How do you grip a surface crowded with charges of both signs? This site on a DUF6907 domain-containing protein from Nocardioides mixes arginine-rich loops, acidic side chains and a small nonpolar patch, so a charge that suits one neighbor can repel the next.

Target: MGSRHGQHDPAHAPTWLTAPCPPWCTRSHREQDHPEDRRHQDDGTVVPVVLGRVEPGRLGYLAQAGEVVVQRIRDLPPGAPTWLVIAESERARTPLVLSEESAARLRSALPEPT

Starting binder, 90 residues in three helices: DRRYKLLHEARRFVKELIKEFERRAGGDEELRSRAEGFEYLAREKFRAFADFFKREIESSEGVSEEEARRYVRRFMRSIRRLYERIRRRR

A model of the two together, with the target as the first chain:
């Protein structure tokens, strides 16, 4: 793990970072970071998908290849929740943002493929 | 540092485009969904750019103010293109 895995080198931690990074945080935290950029996040996991699209005048779904990014985010204050963001990498639509608890429920709810 | 002022300029540009998209979307649900998606993508692209930009400034060879300005202009152009593509998508 390099120094860019959060707080592996506390002697060089920025003064505004008062708690250690979660182990999944890959963001370099710098003293000069703007307050809006001061958060923990991973690089995201790219998941290749086949999206079902509805088009006017057609029955059923049309298959479309695409990508979804799954990203963990947490704000700085100790005790802030971890969010799981699920977003299409190429299309700008409202991301799905789930708490860790809700993400676990979603995972448990997925049926086994038949 | 004047190079960091350029980075703040890029941040302001992104935030202004986000606000512009939200304003144009109004109460249209499709456009509001696109505006929310644009905000996520644009902010993530800005954060990646900011990390790259800071690394370039911190490199042993450094980056001149002109080179930094060139990076920012290219970034702002790419964000403008993303904005227009998403806003006009059919």
């Amino acid at each position: 793990m390099g120094s860019r895995h959060g707080q592996h080198d506390p002697a060089h931690a920025p003064t505004w970072l008062t708690a250690p990074c979660p182990p999944w945080c890959t963001r370099s935290h710098r003293e000069q970071d703007h307050p809006e950029d001061r958060r923990h996040q991973d690089d995201g996991t790219v998941v290749p998908v086949v999206l079902g699209r509805v088009e006017p005048g057609r029955l059923g779904y049309l298959a479309q290849a695409g990508e979804v990014v799954v990203q963990r985010i947490r704000d700085l204050p100790p005790g802030a929740p971890t969010w799981l963001v699920i977003a299409e990498s190429e299309r700008a639509r409202t991301p799905l943002v789930l708490s860790e608890e809700s993400a676990a429920r979603l995972r448990s709810a997925l049926p086994e493929p038949t | 540092d004047r190079r960091y002022k350029l980075l703040h300029e890029a941040r302001r540009f992104v935030k202004e485009l986000i606000k512009e998209f939200e304003r144009r979307a109004g109460g249209d649900e499709e456009l509001r969904s696109r505006a929310e998606g644009f905000e996520y993508l644009a902010r993530e692209k800005f954060r990646a750019f900011a990390d790259f930009f800071k690394r370039e400034i911190e490199s042993s060879e450094g980056v001149s103010e002109e080179e930094a300005r060139r990076y920012v202009r290219r970034f702002m152009r790419s964000i403008r293109r993303l904005y227009e593509r998403i806003r006009r998508r059919r």

Every structure and outcome here is computed, not measured. Each step alters the current lead, the best design so far.

## Step 1: Position 89

Problem: Binder R89, in the tail, sits near the target's R91 and R93. Should we expect R89→Q to leave binding intact, or change it?

Solution: Change it, much for the better, the prediction says. Q89 rests against target R91 and hydrogen-bonds to the backbone of A92. Removing a positive charge probably eases repulsion. This becomes the current lead.

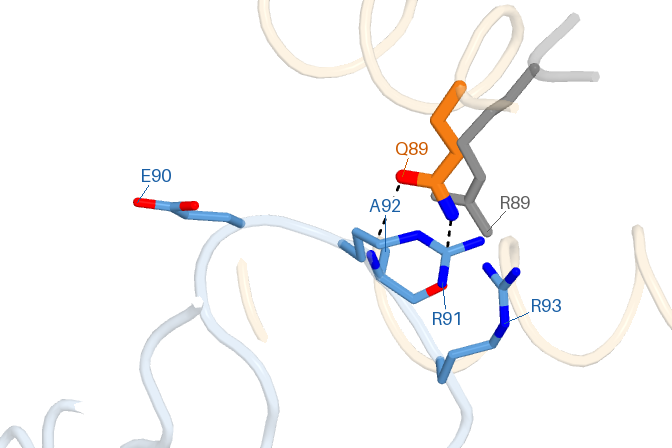
R89→Q near target R91, A92 and R93, with the old side chain gray, the new one orange and target residues blue. Each close-up shows one of several predicted models, with close polar atoms joined by dashes; a bond that most other predictions lack is treated as absent in the text.

## Step 2: Position 8

Problem: Binder H8, in helix 1, has no lasting target contact. Verdict on H8→N?

Solution: Predicted neutral. N8 only grazes target H34, and the current lead stays.

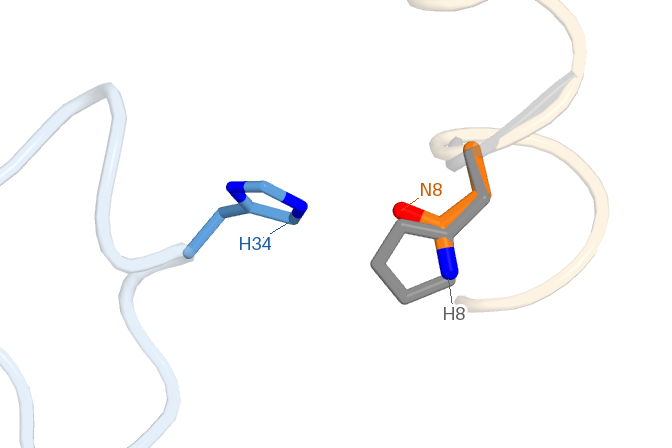
H8→N beside target H34.

## Step 3: Positions 30, 33, 37 and 54

Problem: Along binder helix 2, E30 pairs with target R93, S33 hydrogen-bonds to T94, G37 skims the A92–P95 loop, and K54 meets R30 and D33. Does E30→I/S33→N/G37→Q/K54→Y improve complementarity?

Solution: No, predicted binding worsens sharply, and no reliable pose emerges. Lost polar contacts or crowding could be responsible, but no single change can be blamed. The set is dropped.

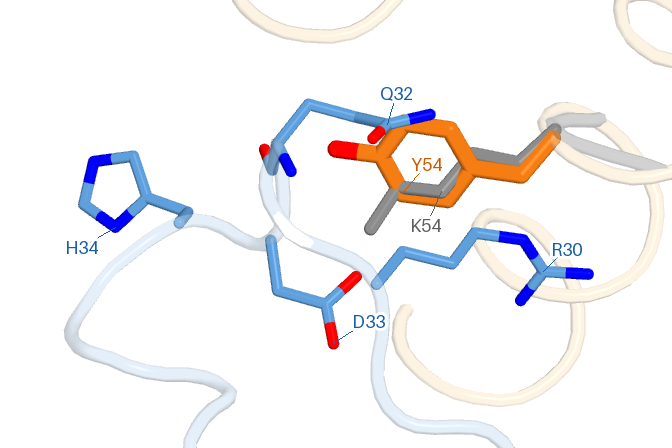
K54→Y, overlaid on the earlier pose, near target R30, Q32 and D33.

## Step 4: Position 90

Problem: The binder's last residue, R90, just brushes target R91. Should R90→M go into affinity maturation?

Solution: No; it is predicted to undermine binding. M90 finds no stable partner, and neighboring Q89 loses its hold on target R91 and A92, suggesting that the tail shifts.

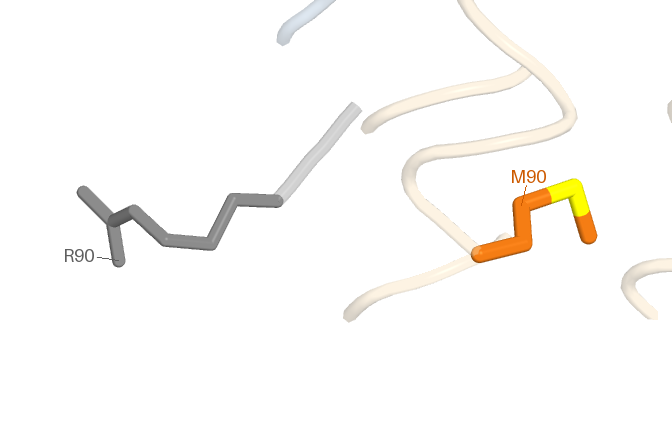
R90→M, with the old binder overlaid on the new pose and no target residue close enough to draw.

## Step 5: Position 33

Problem: Binder S33 hydrogen-bonds with target T94 through both backbone and side chain. Does S33→R make the binder stick better?

Solution: No, it makes predicted binding far worse. The T94 bonds vanish, as do those from binder Y40 and E44 to target Q71. Arginine is probably too bulky for this close approach, and is rejected.

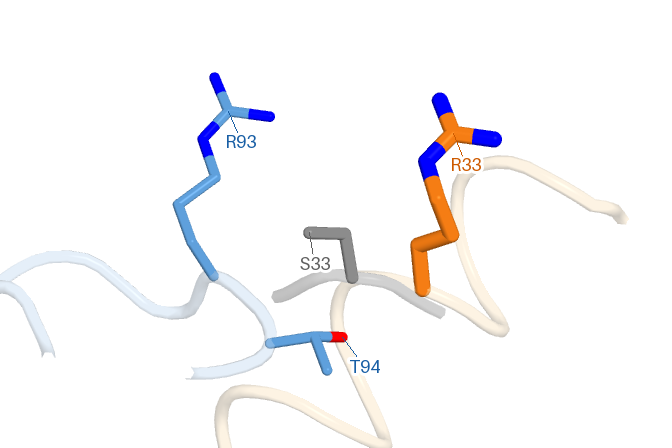
S33→R beside target R93 and T94.

## Step 6: Positions 16, 33, 41 and 89

Problem: Binder E16 has no steady partner, S33 bonds to target T94, L41 grazes E88, S89 and A92, and Q89 holds R91 and A92. Will E16→S/S33→A/L41→F/Q89→R leave binding intact?

Solution: Yes, roughly intact in the model, so the current lead stays. A33 keeps the backbone bond to target T94, F41 lies against A87–S89 and A92, and R89 again faces like charges. Better packing may offset the restored repulsion.

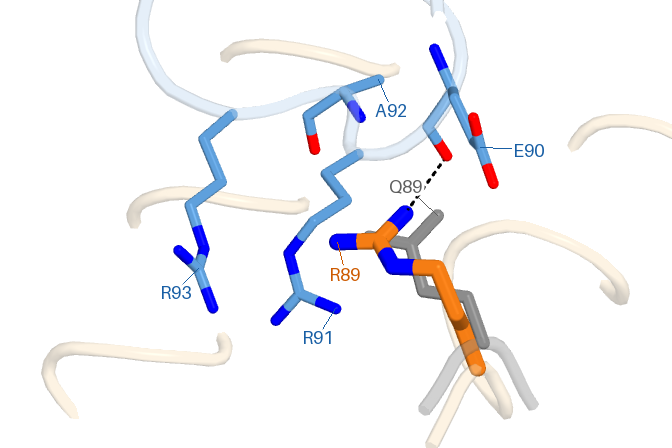
Q89→R near target R91, A92 and R93.

## Step 7: Position 11

Problem: Binder R11, in helix 1, leans on target H34 and forms salt bridges with E36 and D37. Verdict on R11→A?

Solution: Predicted to be severely detrimental, with no trustworthy pose. Alanine offers the acidic pair neither reach nor charge, so R11 looks like an anchor and stays.

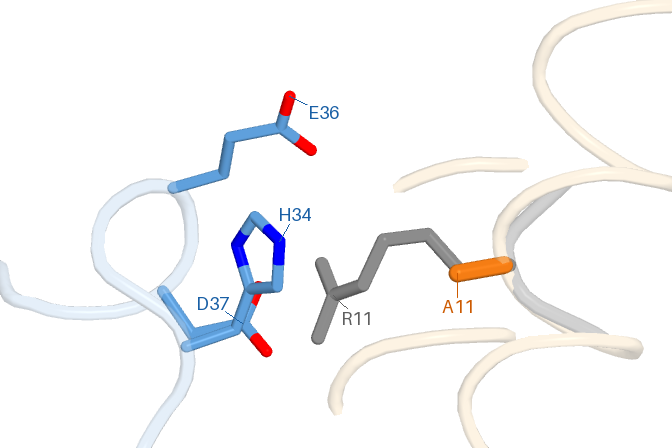
R11→A, overlaid on the earlier pose, near target H34, E36 and D37.

## Step 8: Positions 41 and 54

Problem: Binder L41 only skims target E88, S89 and A92, while K54 rests on R30 and pairs with D33. Does L41→W/K54→Y improve complementarity?

Solution: Yes, predicted binding improves. W41 covers target V69 and A87–S89 and hydrogen-bonds to the E88 backbone; Y54 lies against R30 and Q32. Broad rings plausibly fill these surfaces better, though the credit cannot be divided. Both enter the current lead.

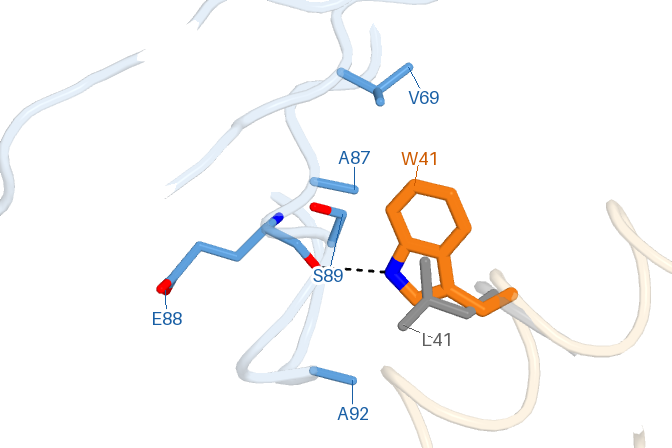
L41→W among target V69, A87, E88 and S89.

## Step 9: Position 47

Problem: Binder R47 contacts target R27 and pairs with D37, but sits near positive R39. Should R47→S go into affinity maturation?

Solution: Optional; predicted binding seems unaffected. S47 hydrogen-bonds to target R27, and losing a salt bridge may be balanced by losing repulsion. The current lead keeps arginine.

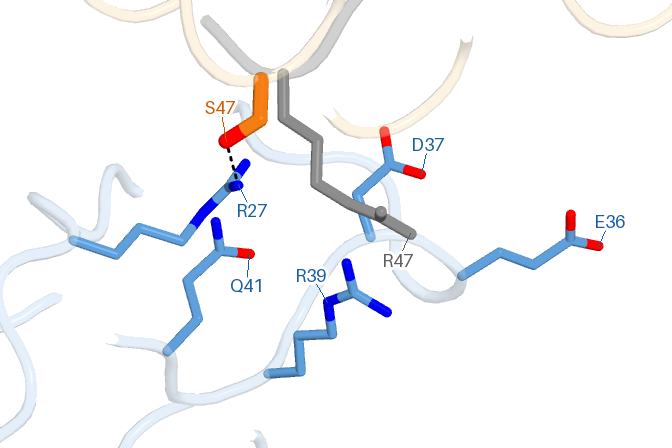
R47→S near target R27, D37 and R39.

## Step 10: Position 44

Problem: Binder E44 pairs with target R39 and hydrogen-bonds to Q41 and Q71. Does E44→D tighten the grip?

Solution: No, predicted binding stays about where it was. The shorter acid hardly reaches target Q41 and Q71, so those polar links may be worth less than they look. It is not adopted.

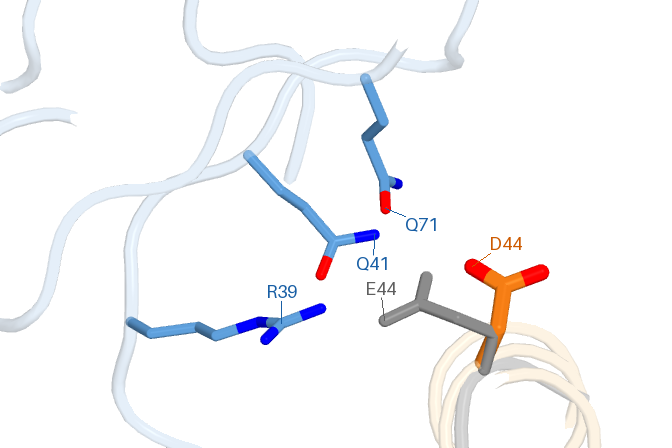
E44→D near target R39, Q41 and Q71.

## Step 11: Positions 48 and 77

Problem: Neither binder A48, in helix 2, nor R77, in helix 3, steadily touches the target. Should we expect A48→K/R77→E to alter binding?

Solution: It is predicted to leave binding intact. Neither new side chain finds a partner, and the current lead stands.

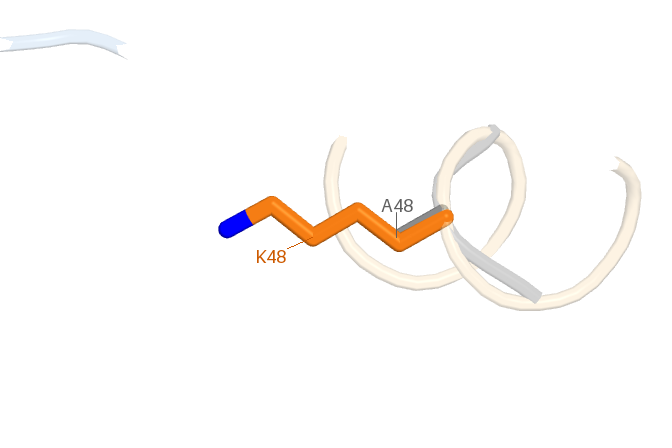
A48→K, with no target residue close enough to draw.

## Step 12: Position 54

Problem: Binder Y54 lies against target R30 and Q32. Verdict on Y54→F?

Solution: Predicted detrimental, so tyrosine stays. F54 touches the same residues, but binder E58 loses its salt bridge to target R30. The hydroxyl may suit these polar surroundings, though the contacts do not fully explain the loss.

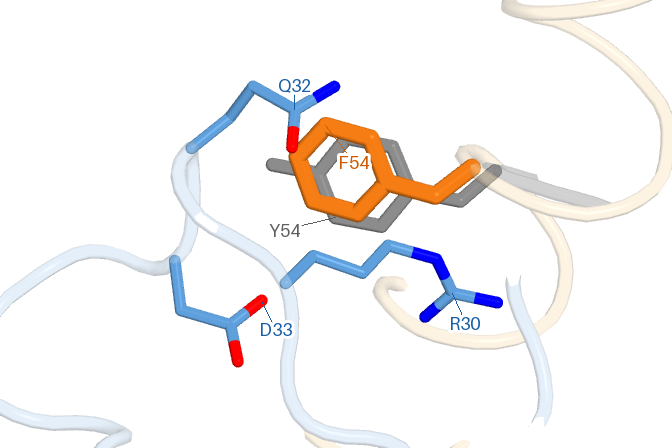
Y54→F beside target R30, Q32 and D33.

## Step 13: Position 46

Problem: Binder F46 makes only glancing contact with target D37. Does F46→Y improve complementarity?

Solution: No, computed binding is essentially unchanged. Y46 is just as marginal a contact, and is not kept.

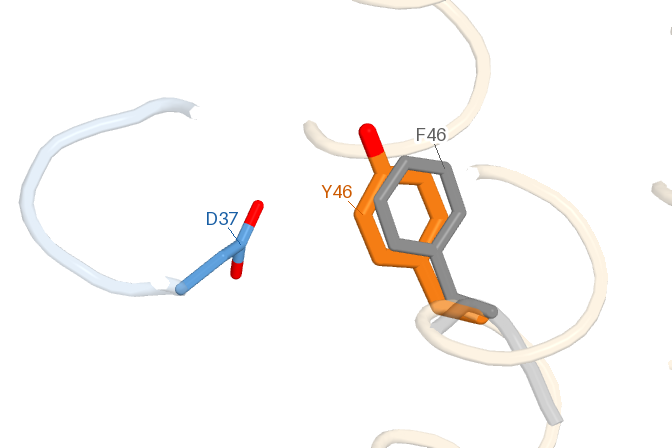
F46→Y near target D37.

## Step 14: Position 37

Problem: Binder G37 skims target A92, R93 and T94. Should G37→E go into affinity maturation?

Solution: No; it is predicted to undermine binding badly. E37 presses on target A92 and R93, while binder S33 loses its bonds to T94. An acid near arginine looks attractive, but the added bulk probably pushes the loop away.

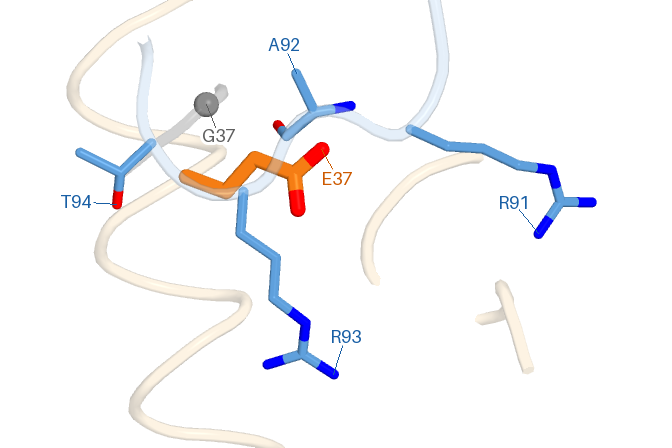
G37→E against target A92, R93 and T94.

## Step 15: Positions 11, 44, 54 and 89

Problem: Binder R11 pairs with target E36 and D37, E44 with R39; Y54 rests on R30 and Q32, and Q89 now bonds to E90 and R93. Does R11→H/E44→A/Y54→R/Q89→D make the binder stick better?

Solution: No, predicted binding is far worse, without a dependable pose, and the set is discarded. Losing R11 is a likely contributor, given step 7, but the other changes may matter too.

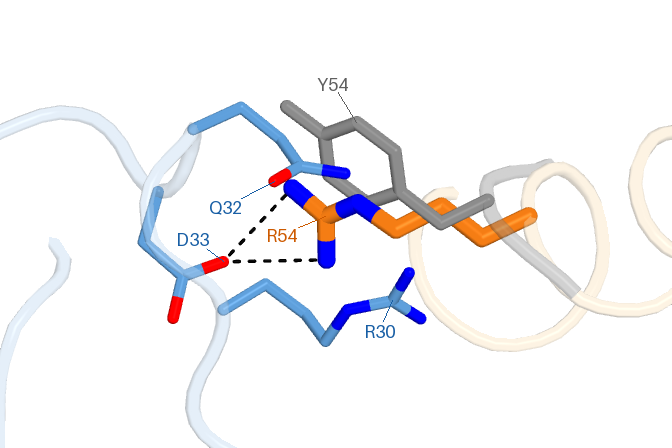
Y54→R near target R30, Q32 and D33.

## Step 16: Positions 15 and 46

Problem: Binder K15 forms a salt bridge with target E36, and F46 brushes D37. Will K15→Y/F46→W leave binding intact, or change it?

Solution: Leave it intact, by prediction. Both new residues hydrogen-bond to target D37, while binder R47 loses its salt bridge there. This looks like an even trade, and the current lead stays.

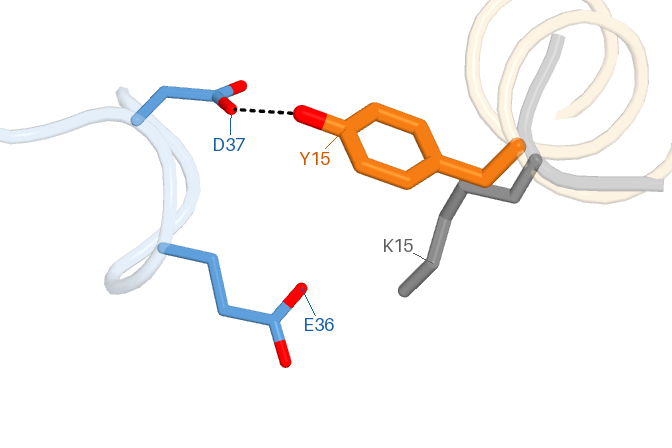
K15→Y near target E36 and D37.

## Step 17: Positions 4, 34, 40 and 41

Problem: Binder Y4 bonds to target Q32, and R34 lies against R93. Y40 bonds to Q71 and covers V85, A87 and P95, beside W41 on V69 and A87–S89. Verdict on Y4→S/R34→K/Y40→I/W41→Y?

Solution: Predicted to be strongly detrimental, with no credible pose. Shrinking the aromatics may strip the nonpolar patch of its cover, though no change is isolated. None is kept.

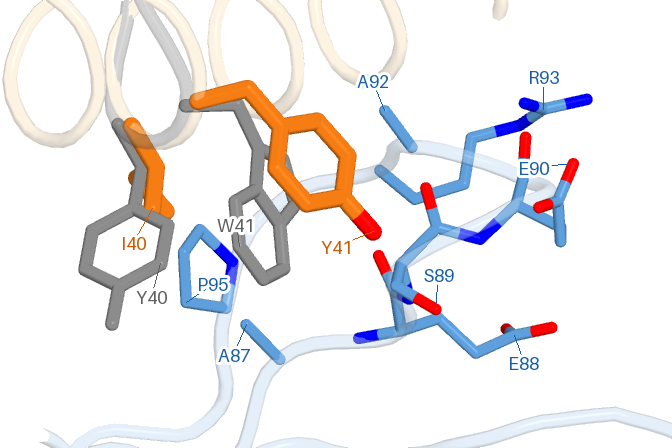
W41→Y and Y40→I, overlaid on the earlier pose, near target A87, E88, S89 and P95.

## Step 18: Positions 34 and 36

Problem: Binder R34 touches target R93 despite their like charges, and binder E36 hydrogen-bonds to target T94. Does R34→L/E36→A improve complementarity?

Solution: No, modelled binding worsens, so both are dropped. L34 scarcely reaches target R93, and A36 touches T94 without bonding. The lost contacts apparently outweigh any relief from repulsion.

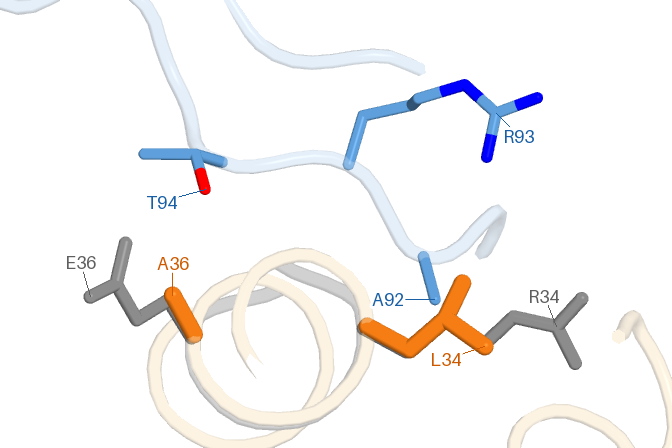
R34→L and E36→A beside target A92, R93 and T94.

## Step 19: Positions 44, 47, 48 and 50

Problem: Binder E44 engages target R39, Q41 and Q71, R47 meets R27 and D37, and A48 and A50 have no steady partners. Should E44→F/R47→S/A48→K/A50→K go into affinity maturation?

Solution: Yes; the set is predicted to boost binding and becomes the current lead. F44 rests on target V69 and Q71, S47 bonds to Q41, K48 reaches D43, and K50 pairs with D33 and bonds to the S28 backbone. R47→S and A48→K were neutral in earlier steps, so the gain may come from F44, K50 or the combination.

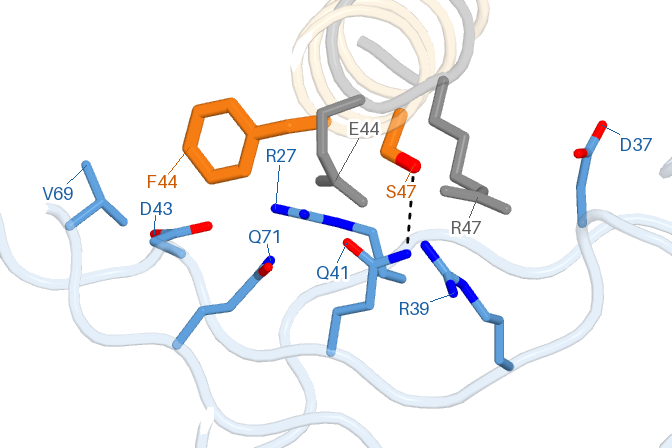
R47→S and E44→F among target R39, Q41, D43, V69 and Q71.

## What this target wants

The best design carries the changes from steps 1, 8 and 19, and is predicted to bind far better than the start, in a confidently modelled pose.

Final binder: DRRYKLLHEARRFVKELIKEFERRAGGDEELRSRAEGFEYWARFKFSKFKDFFYREIESSEGVSEEEARRYVRRFMRSIRRLYERIRRQR

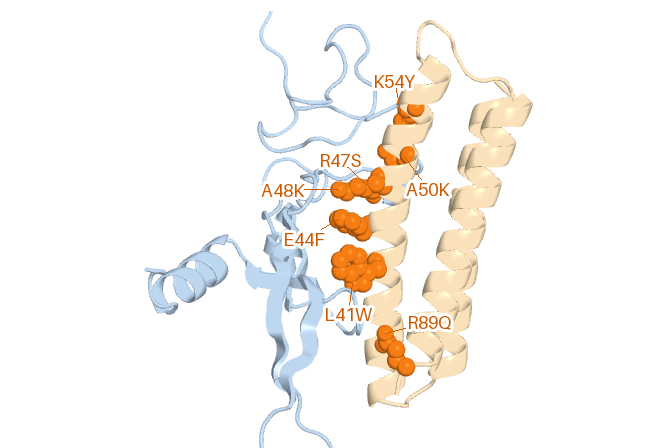
The final complex, target pale blue and binder pale orange, with side chains that differ from the start as orange spheres.

The predictions favor arginine at binder position 11, facing the target's acidic E36 and D37. They favor aromatic Y40, W41 and F44 over the target's V69, V85, A87 and P95, and lysines at 48 and 50 toward its D43 and D33, although these were assessed only in groups. At binder position 54, tyrosine beats phenylalanine and ends up bonding to target D33.

Along the target's E90–T94 loop, the predictions favor a close fit: a small residue at binder position 33, glycine at 37, neutral glutamine at 89, and R34, E36 and R90 left in place. Avoid bulk at 33 or 37, removing R11, and a positive charge at 89 facing the target's arginines.